Designing a minibinder against an anti-sigma F factor antagonist

The target is the anti-sigma F factor antagonist of an Oscillospiraceae bacterium, possibly just one domain of it. The site is mostly helical, with small and hydrophobic residues in the middle and charged ones around them.

Target sequence: MSVYRQKGGFSLQIELTIHDKTLVVWLSGELDHHVAKQVRLMIERTLPGKNIKHLVFDFSDLTFMDSSGIGMIIGRYKLIKSIGGHVALVCKNLQMKRLIEMSGLTKLIQIYPDVNQAISEVTTA

The starting binder has 88 residues and meets the site with two helices: MSIEDYLEDFREDHREFLEDVEDVAEESKDPEEGIEFLEIQIGNVANSVEYYERRSGFSEDDLRAFREVIEDYADQLREILERFRRGE

Computed backbone of the complex, before any changes:
């Protein structure tokens, strides 16, 4: 579990937890290029040797995402799909949900209102 | 982290993103969905300049360098889109 802070007034936090074969990535703050790189590296370091098949991004506390964040998610979608797994997003905030929908990510990945539902859905898909 | 390190990281990441976006578009159920996905990603990239222009700490020279990198990346996505529109 790692906690990162972004200078400039916002506290950025990243937390990875493992639930059986599902890796849950919780993010708060703004998902920009620097954060996207950190998340990608943390996921890449966690997947080997852990028998992880599915990925859930928990965006409940995310406030913004740019193209670098979108690209990171697309790349992780492609990686997880290549090993037969599924990816899901968790979002409760209507503004963030609309941003995710406008980003094109919902053409690939479903949004759920909570982490437990997302875990259940990726496991039974 | 310096602006030069930031731009280098961005260039490395954009190569992977181009490949991933192209692969996703190719795997779409029909060509129109792939074209739409590419069009959306081009827009997402173009809008990134606005986010970085609003952040403190970047000089005008830094922002100009960043804008050039982003525009080059967007141009590469547009080339991919044109290949899809031609059926290639």
């Amino acid at each position: 579990m790692s906690v990162y802070r972004q200078k400039g007034g916002f506290s950025l936090q990243i937390e990875l937890t493992i639930h059986d074969k599902t890796l849950v990535v919780w993010l708060s703050g703004e998902l920009d290029h620097h954060v996207a790189k950190q998340v990608r590296l943390m996921i890449e370091r966690t997947l080997p040797g852990k028998n992880i098949k599915h990925l859930v991004f928990d965006f409940s506390d995310l406030t913004f995402m740019d193209s670098s964040g979108i690209g990171m998610i697309i790349g992780r979608y492609k990686l997880i799909k290549s090993i037969g797994g599924h990816v899901a997003l968790v979002c409760k905030n209507l503004q963030m949900k609309r941003l995710i929908e406008m980003s094109g990510l919902t053409k690939l990945i479903q949004i759920y209102p909570d982490v437990n539902q997302a875990i259940s859905e990726v496991t039974t898909a | 982290m310096s602006i030069e390190d930031y731009l280098e990281d961005f260039r490395e990441d954009h190569r992977e993103f181009l490949e991933d976006v192209e692969d996703v578009a190719e795997e779409s159920k029909d060509p129109e969905e792939g074209i739409e996905f590419l069009e959306i990603q081009i827009g997402n990239v173009a809008n990134s300049v606005e986010y970085y222009e609003r952040r403190s700490g970047f000089s005008e020279d830094d922002l100009r360098a960043f804008r050039e990198v982003i525009e080059d990346y967007a141009d590469q996505l547009r080339e991919i889109l044109e290949r899809f529109r031609r059926g290639e």

Nothing here has been measured, and all structures and effects on binding are computed predictions. Each design is built on the running best and compared with it, and mutations carry forward only where I say so.

The first design is Asp13→Glu, in binder helix 1. Asp13 hydrogen-bonds to target His33 and forms a salt bridge with target Arg40. Predicted binding is about the same. The longer acid trades His33 for contact with target Lys37 but keeps the salt bridge, which may explain the tie.

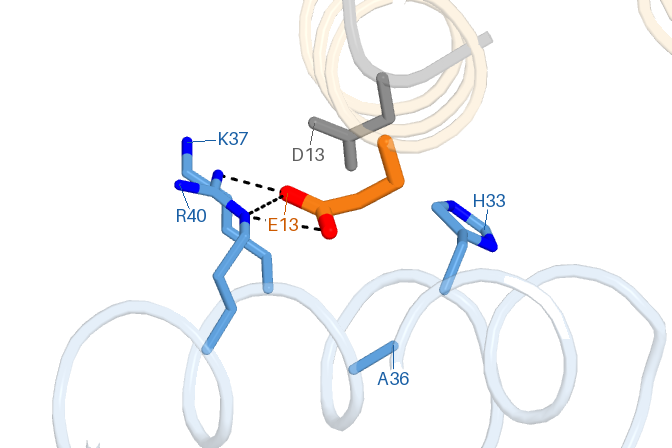
Asp13→Glu near target His33, Lys37 and Arg40, with the old side chain gray, the new one orange and target residues blue. In every panel, a dashed line is a polar contact in that particular model; the text follows the consensus of the predictions, so the two can differ.

Next is Phe10→Tyr + Asn44→Leu. Phe10, in helix 1, lies against target His33, while Asn44, in helix 2, touches target Ile70 and hydrogen-bonds to the Ser103 backbone. This design is predicted to bind more weakly. Both positions keep their packing but lose their hydrogen bonds, and binder Ser48 loses its bonds to target Ser67. Leucine's side chain cannot hydrogen-bond, a plausible cost, though either mutation could be responsible.

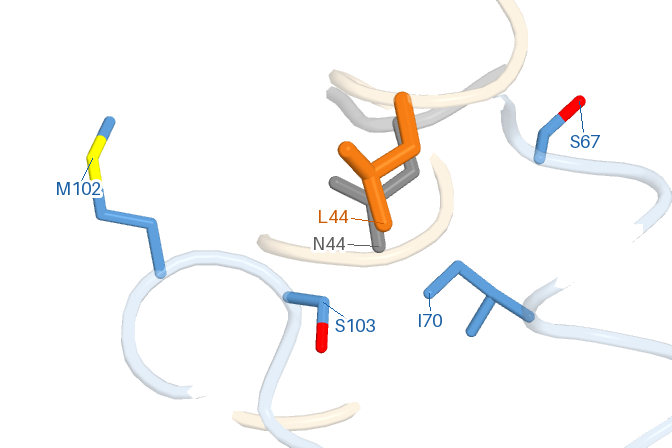
Asn44→Leu beside target Ser67, Ile70 and Ser103.

Gln41→Asp changes another helix 2 residue that hydrogen-bonds to the target's Ser103 backbone. Predicted binding is far weaker, and the binder can no longer be placed reliably. Aspartate is shorter, charged and unable to donate a hydrogen bond, so it probably cannot stand in for the amide.

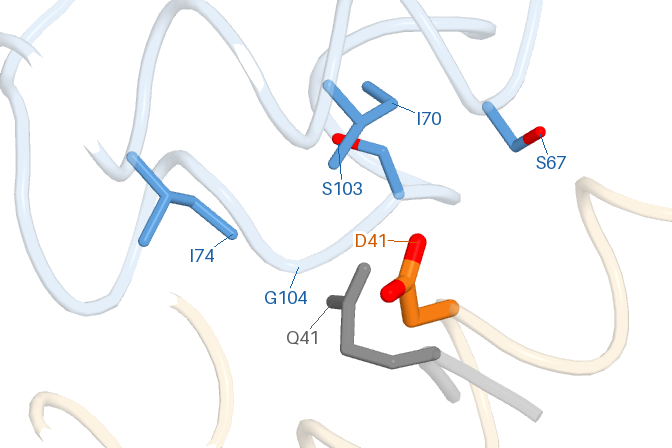
Gln41→Asp with target Ile70, Ile74 and Ser103.

Tyr6→Gln + Glu19→Asp alters helix 1, where Tyr6 rests on target His33 and Glu19 grazes target Lys78. The design is predicted to bind about equally well. Gln6 and Asp19 only brush those residues, while binder His14 gains contact with target Ser67 and Ser68. Neither original side chain seems essential.

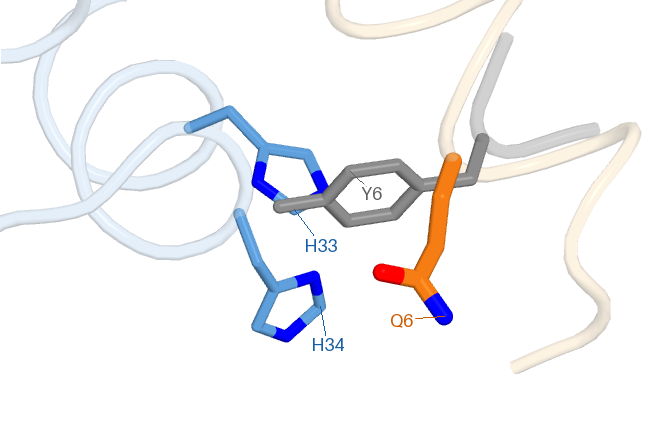
Tyr6→Gln next to target His33 and His34.

Glu19→Met removes the charge from that marginal neighbor of target Lys78. Predicted binding hardly changes. Methionine also stays at the fringe, so its chemistry probably matters little.

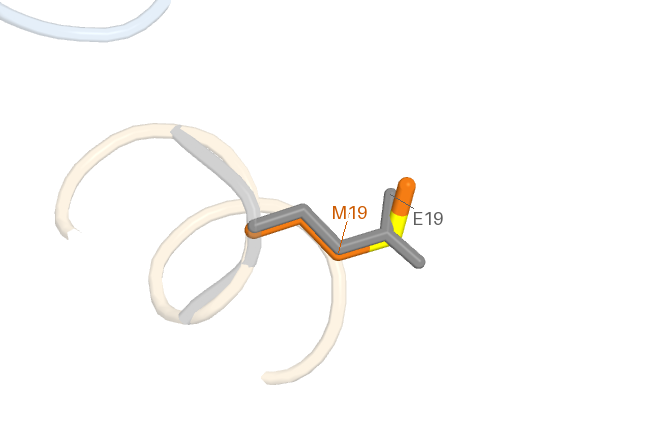
Glu19→Met, with no target residue near enough to draw.

In Phe17→Tyr + Ile40→His, the old helix 1 ring covers target Gly71, and the helix 2 isoleucine sits on target Ser103 and Gly104. The pair is predicted to bind more tightly and becomes the running best. Tyr17 adds packing and a backbone hydrogen bond at target Ser68, and His40 extends its reach to target Met102 and Lys107. Either broader contact could account for the gain.

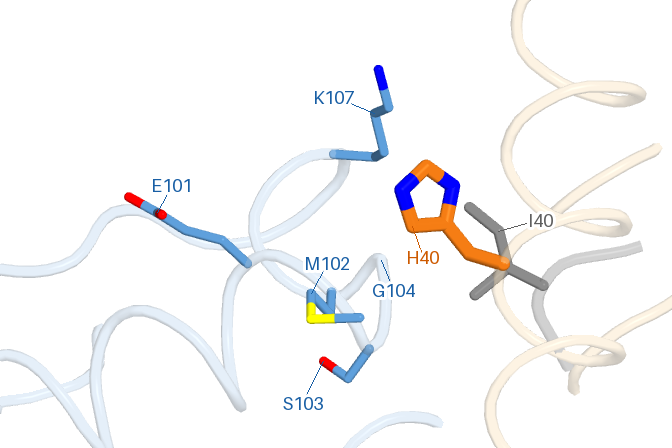
Ile40→His among target Met102, Ser103, Gly104 and Lys107.

Asp9→His + Arg55→Met replaces two charged residues. Asp9, in helix 1, pairs with target Lys37 and hydrogen-bonds to His33, while Arg55, in a loop, pairs with target Asp32. The result is a far poorer predicted binder. His9 scarcely reaches His33, and Met55 settles against target His34. Losing both salt bridges is a likely cause, though I cannot divide the blame.

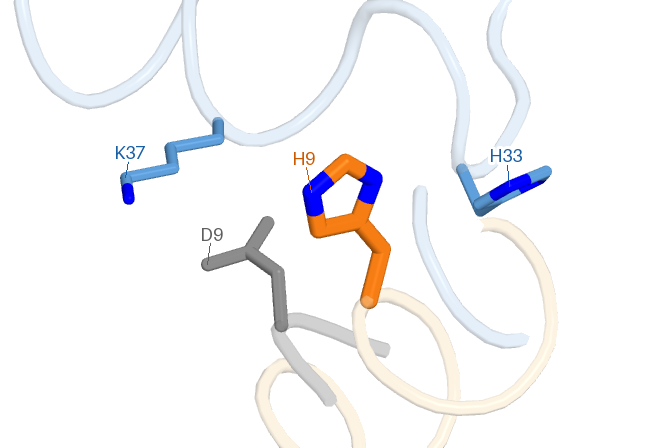
Asp9→His facing target His33 and Lys37.

Tyr6→Lys + Asp9→Glu revisits the binder residues that meet target His33 and Lys37. Predicted binding stays level. Lys6 makes no lasting contact, and Glu9 touches Lys37 without a salt bridge. Keeping a negative charge near that lysine may be enough.

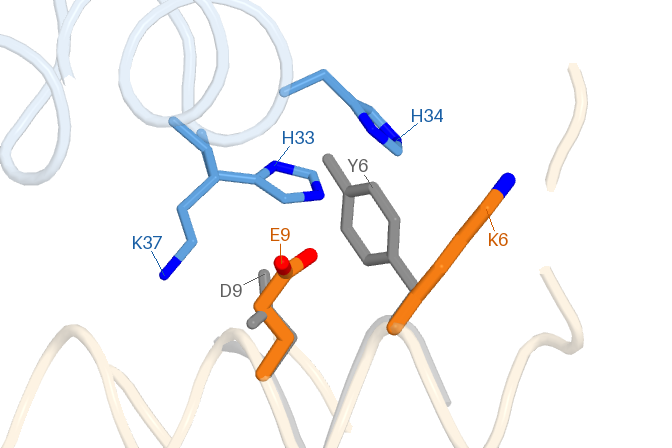
Tyr6→Lys + Asp9→Glu near target His33, His34 and Lys37.

Asp9→Tyr puts an aromatic ring in place of the acid paired with target Lys37. This one is predicted to bind worse. Tyr9 leans on the lysine but loses the salt bridge and the His33 hydrogen bond, and binder Tyr17 loses target Ser68. Packing alone seems a poor substitute for an acid here.

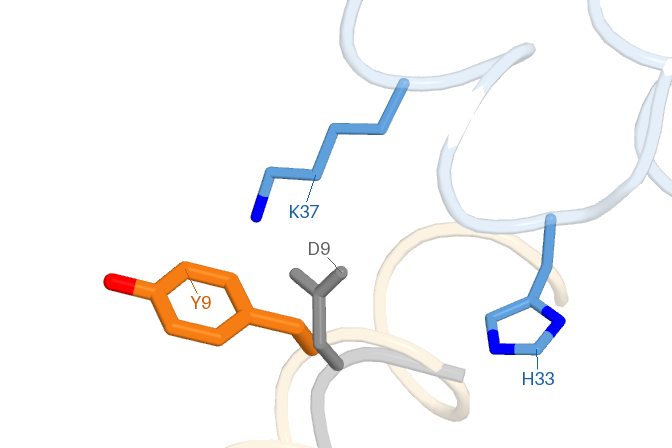
Asp9→Tyr alongside target His33 and Lys37.

Tyr6→His shrinks the ring that rests on target His33. There is little change in predicted binding. His6 makes only glancing contact, again suggesting that this packing contributes little.

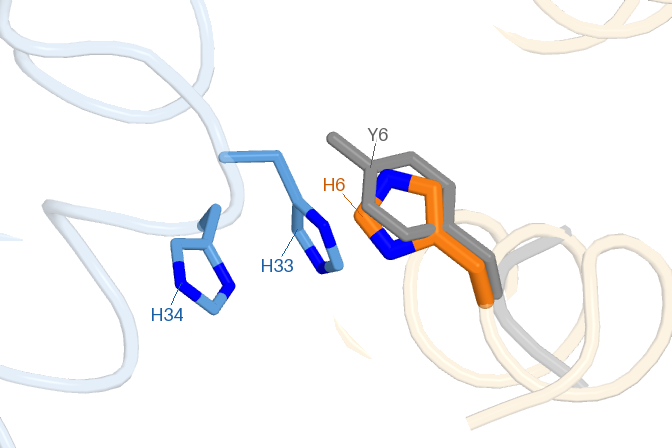
Tyr6→His beside target His33 and His34.

Tyr17→Phe takes away the hydroxyl that bonds to the target's Ser68 backbone. It is a comparable predicted binder, and Tyr17 stays in the running best. Phenylalanine still covers target Ser68 and Gly71. Since this design differs from the start only by His40, the earlier gain probably comes mainly from that histidine.

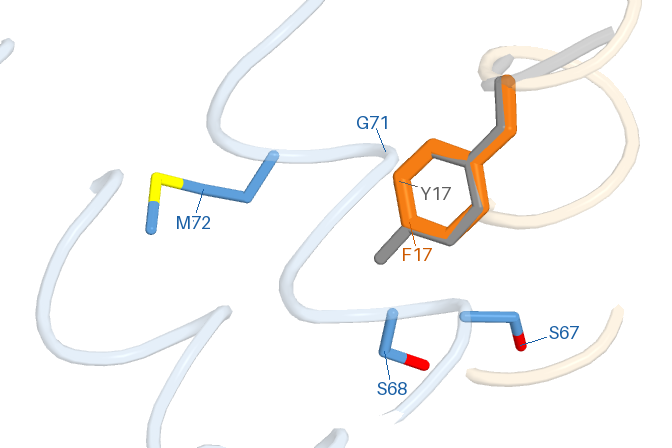
Tyr17→Phe over target Ser68 and Gly71.

Val24→Thr adds polarity to a helix 1 residue touching target Tyr77, Lys78 and Leu108. Predicted binding is essentially unchanged. Threonine keeps only Leu108, while binder Asp20 gains contact with target Gly75. Its valine-like shape may be why it is tolerated.

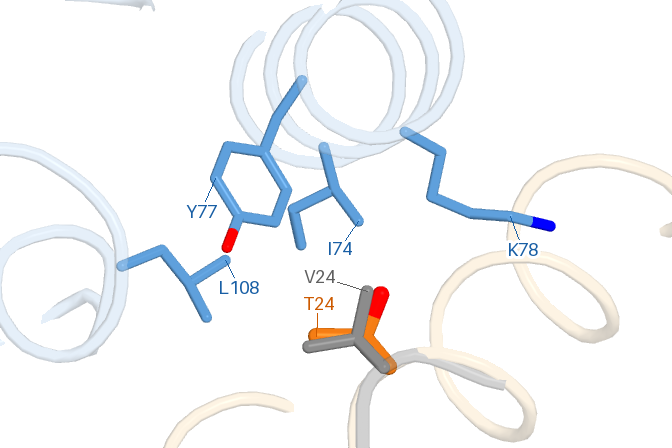
Val24→Thr with target Tyr77, Lys78 and Leu108.

Asp20→Asn neutralizes a helix 1 acid that forms a salt bridge with target Lys78. The design is predicted to bind more weakly. Asparagine still touches the lysine, but the bridge is gone, as are binder Tyr17's contacts with target Ser68 and binder Val24's with target Tyr77. With size nearly unchanged, charge is the likely explanation.

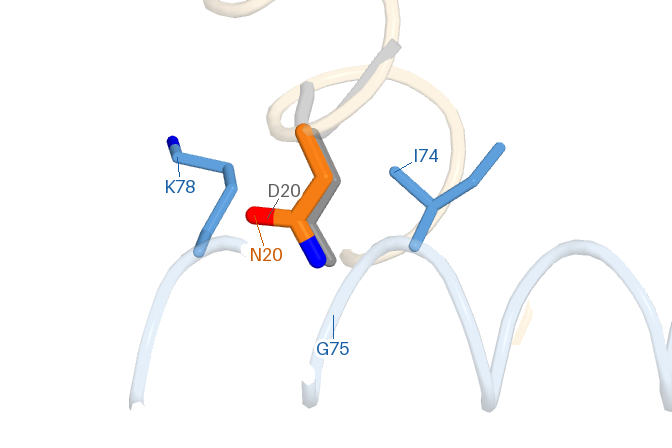
Asp20→Asn near target Ile74, Gly75 and Lys78.

Phe10→Leu swaps the ring lying against target His33 for a smaller, branched side chain. Predicted binding is stronger, making this the running best. Leu10 still meets His33, and binder Asp20 and Tyr52 gain packing on target Gly75 and Asp66, respectively. The helices may seat more comfortably, but Asp9 loses its polar bonds, so the contacts give no clear explanation.

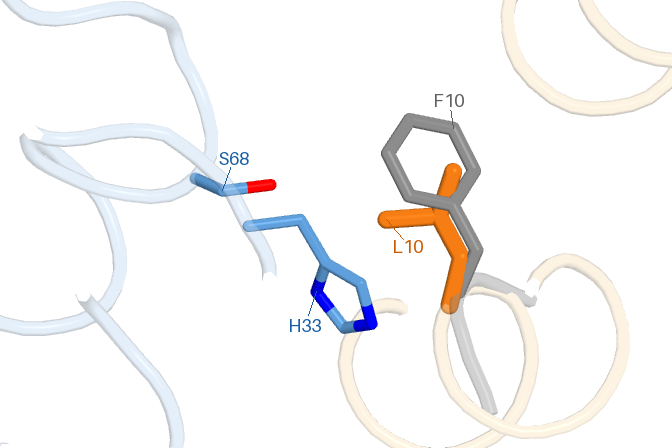
Phe10→Leu next to target His33 and Ser68.

Asp20→Ser + Gln41→Met replaces the partner of target Lys78 and the amide bonded to the target's Ser103 backbone. It is a poorer predicted binder. Ser20 hardly reaches the target, and Met41 lies against target Ile70 and Ile74. That hydrophobic contact apparently fails to repay the lost polar interactions.

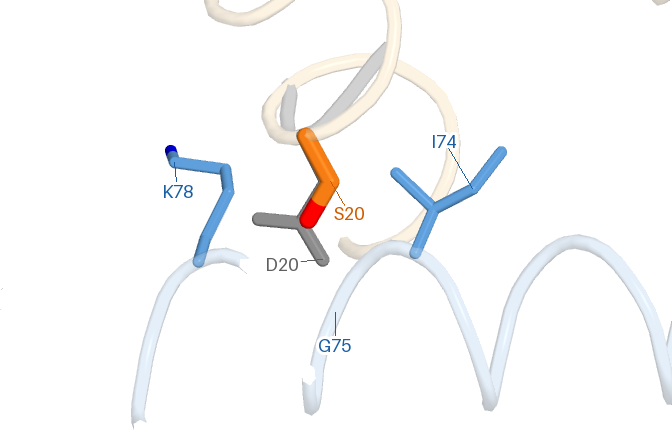
Asp20→Ser facing target Ile74, Gly75 and Lys78.

Asp13→Ser + Ser48→Thr involves both helices. Here Asp13 bonds to target His33, Lys37 and Arg40, while Ser48, in helix 2, touches target Asp66 and bonds to the Ser67 backbone. The design is predicted to bind better, and both mutations carry forward. Thr48 keeps those contacts and adds a hydrogen bond to the Ser67 side chain. Ser13 largely withdraws, while binder Asp9 regains His33 and Lys37. Either the added bond or that rearrangement could be what helps.

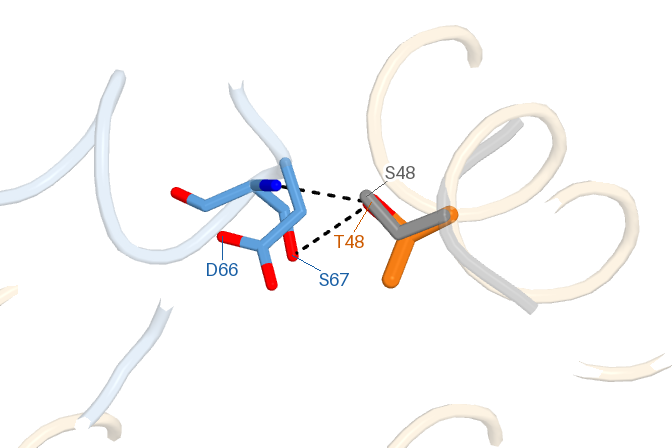
Ser48→Thr beside target Asp66 and Ser67.

Tyr6→Ile + Tyr17→Asn replaces one ring on target His33 and another on target Ser68 and Gly71. Predicted binding is much weaker. Ile6 only skims His33, Asn17 keeps just Gly71, and binder Glu16 loses its salt bridge to target Arg76. Because position 6 tolerates other changes, I suspect the missing ring at 17, though that is not tested alone.

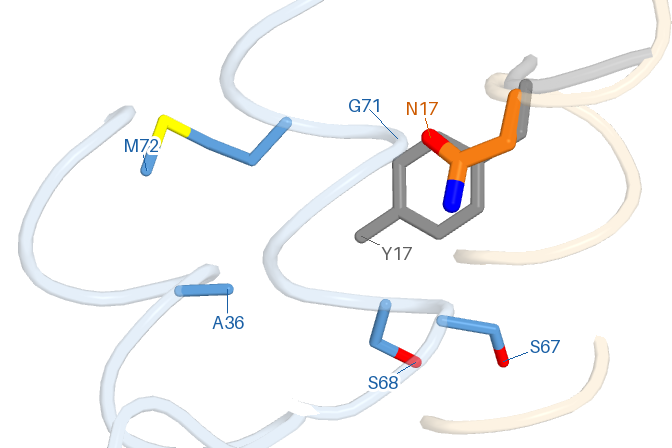
Tyr17→Asn among target Ser68, Gly71 and Met72.

Val21→Ile enlarges a helix 1 residue that just reaches target Ile74. It is predicted to bind about as well as the running best. Ile21 now packs against Ile74, but the added contact seems too minor to matter.

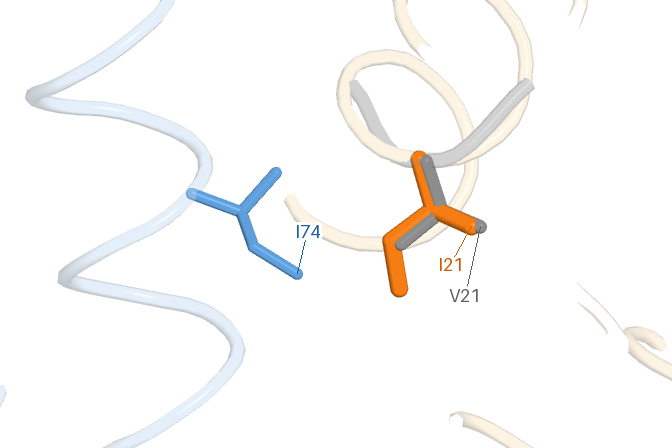
Val21→Ile next to target Ile74.

The best design overall carries Phe10→Leu + Asp13→Ser + Phe17→Tyr + Ile40→His + Ser48→Thr. It is a far better predicted binder than the start, and its interface is modelled with confidence.

Final sequence: MSIEDYLEDLRESHREYLEDVEDVAEESKDPEEGIEFLEHQIGNVANTVEYYERRSGFSEDDLRAFREVIEDYADQLREILERFRRGE

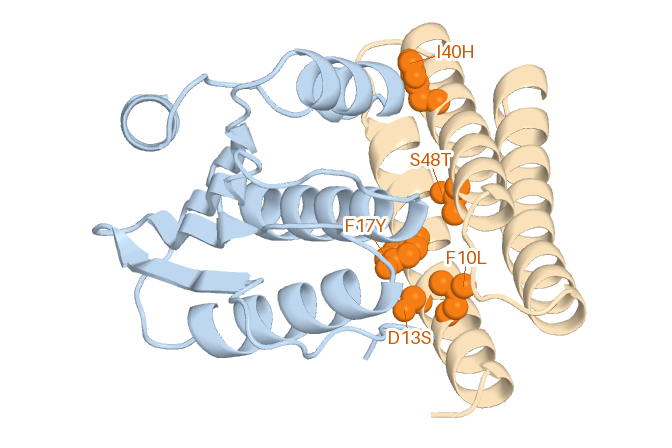
The final complex, with the target pale blue, the binder pale orange and side chains that differ from the start as orange spheres.

On binder helix 2, the predictions favor side chains that hydrogen-bond to the target's backbone: His40 to Met102, Gln41 and Asn44 to Ser103, and Thr48 to Ser67. Binder Phe37 covers target Ile74 and Leu108, and binder Tyr51 and Tyr52 bond to target Glu30 and Asp66, although these three are never varied.

On helix 1, they favor an aromatic ring at 17 over target Gly71, where the absence of a side chain presumably leaves room, and leucine at 10 against target His33. Acids at 9 and 20 suit target Lys37 and Lys78. Binder positions 6, 19, 21 and 24 tolerate some change without predicted benefit, and the acid at 13 is dispensable, at least alongside Thr48.

The predictions argue against aspartate at 41 and against neutralizing 9 or 20. On the less direct evidence of paired mutations, they also disfavor a small polar residue at 17 and hydrophobic replacements for the amides at 41 and 44 or for Arg55.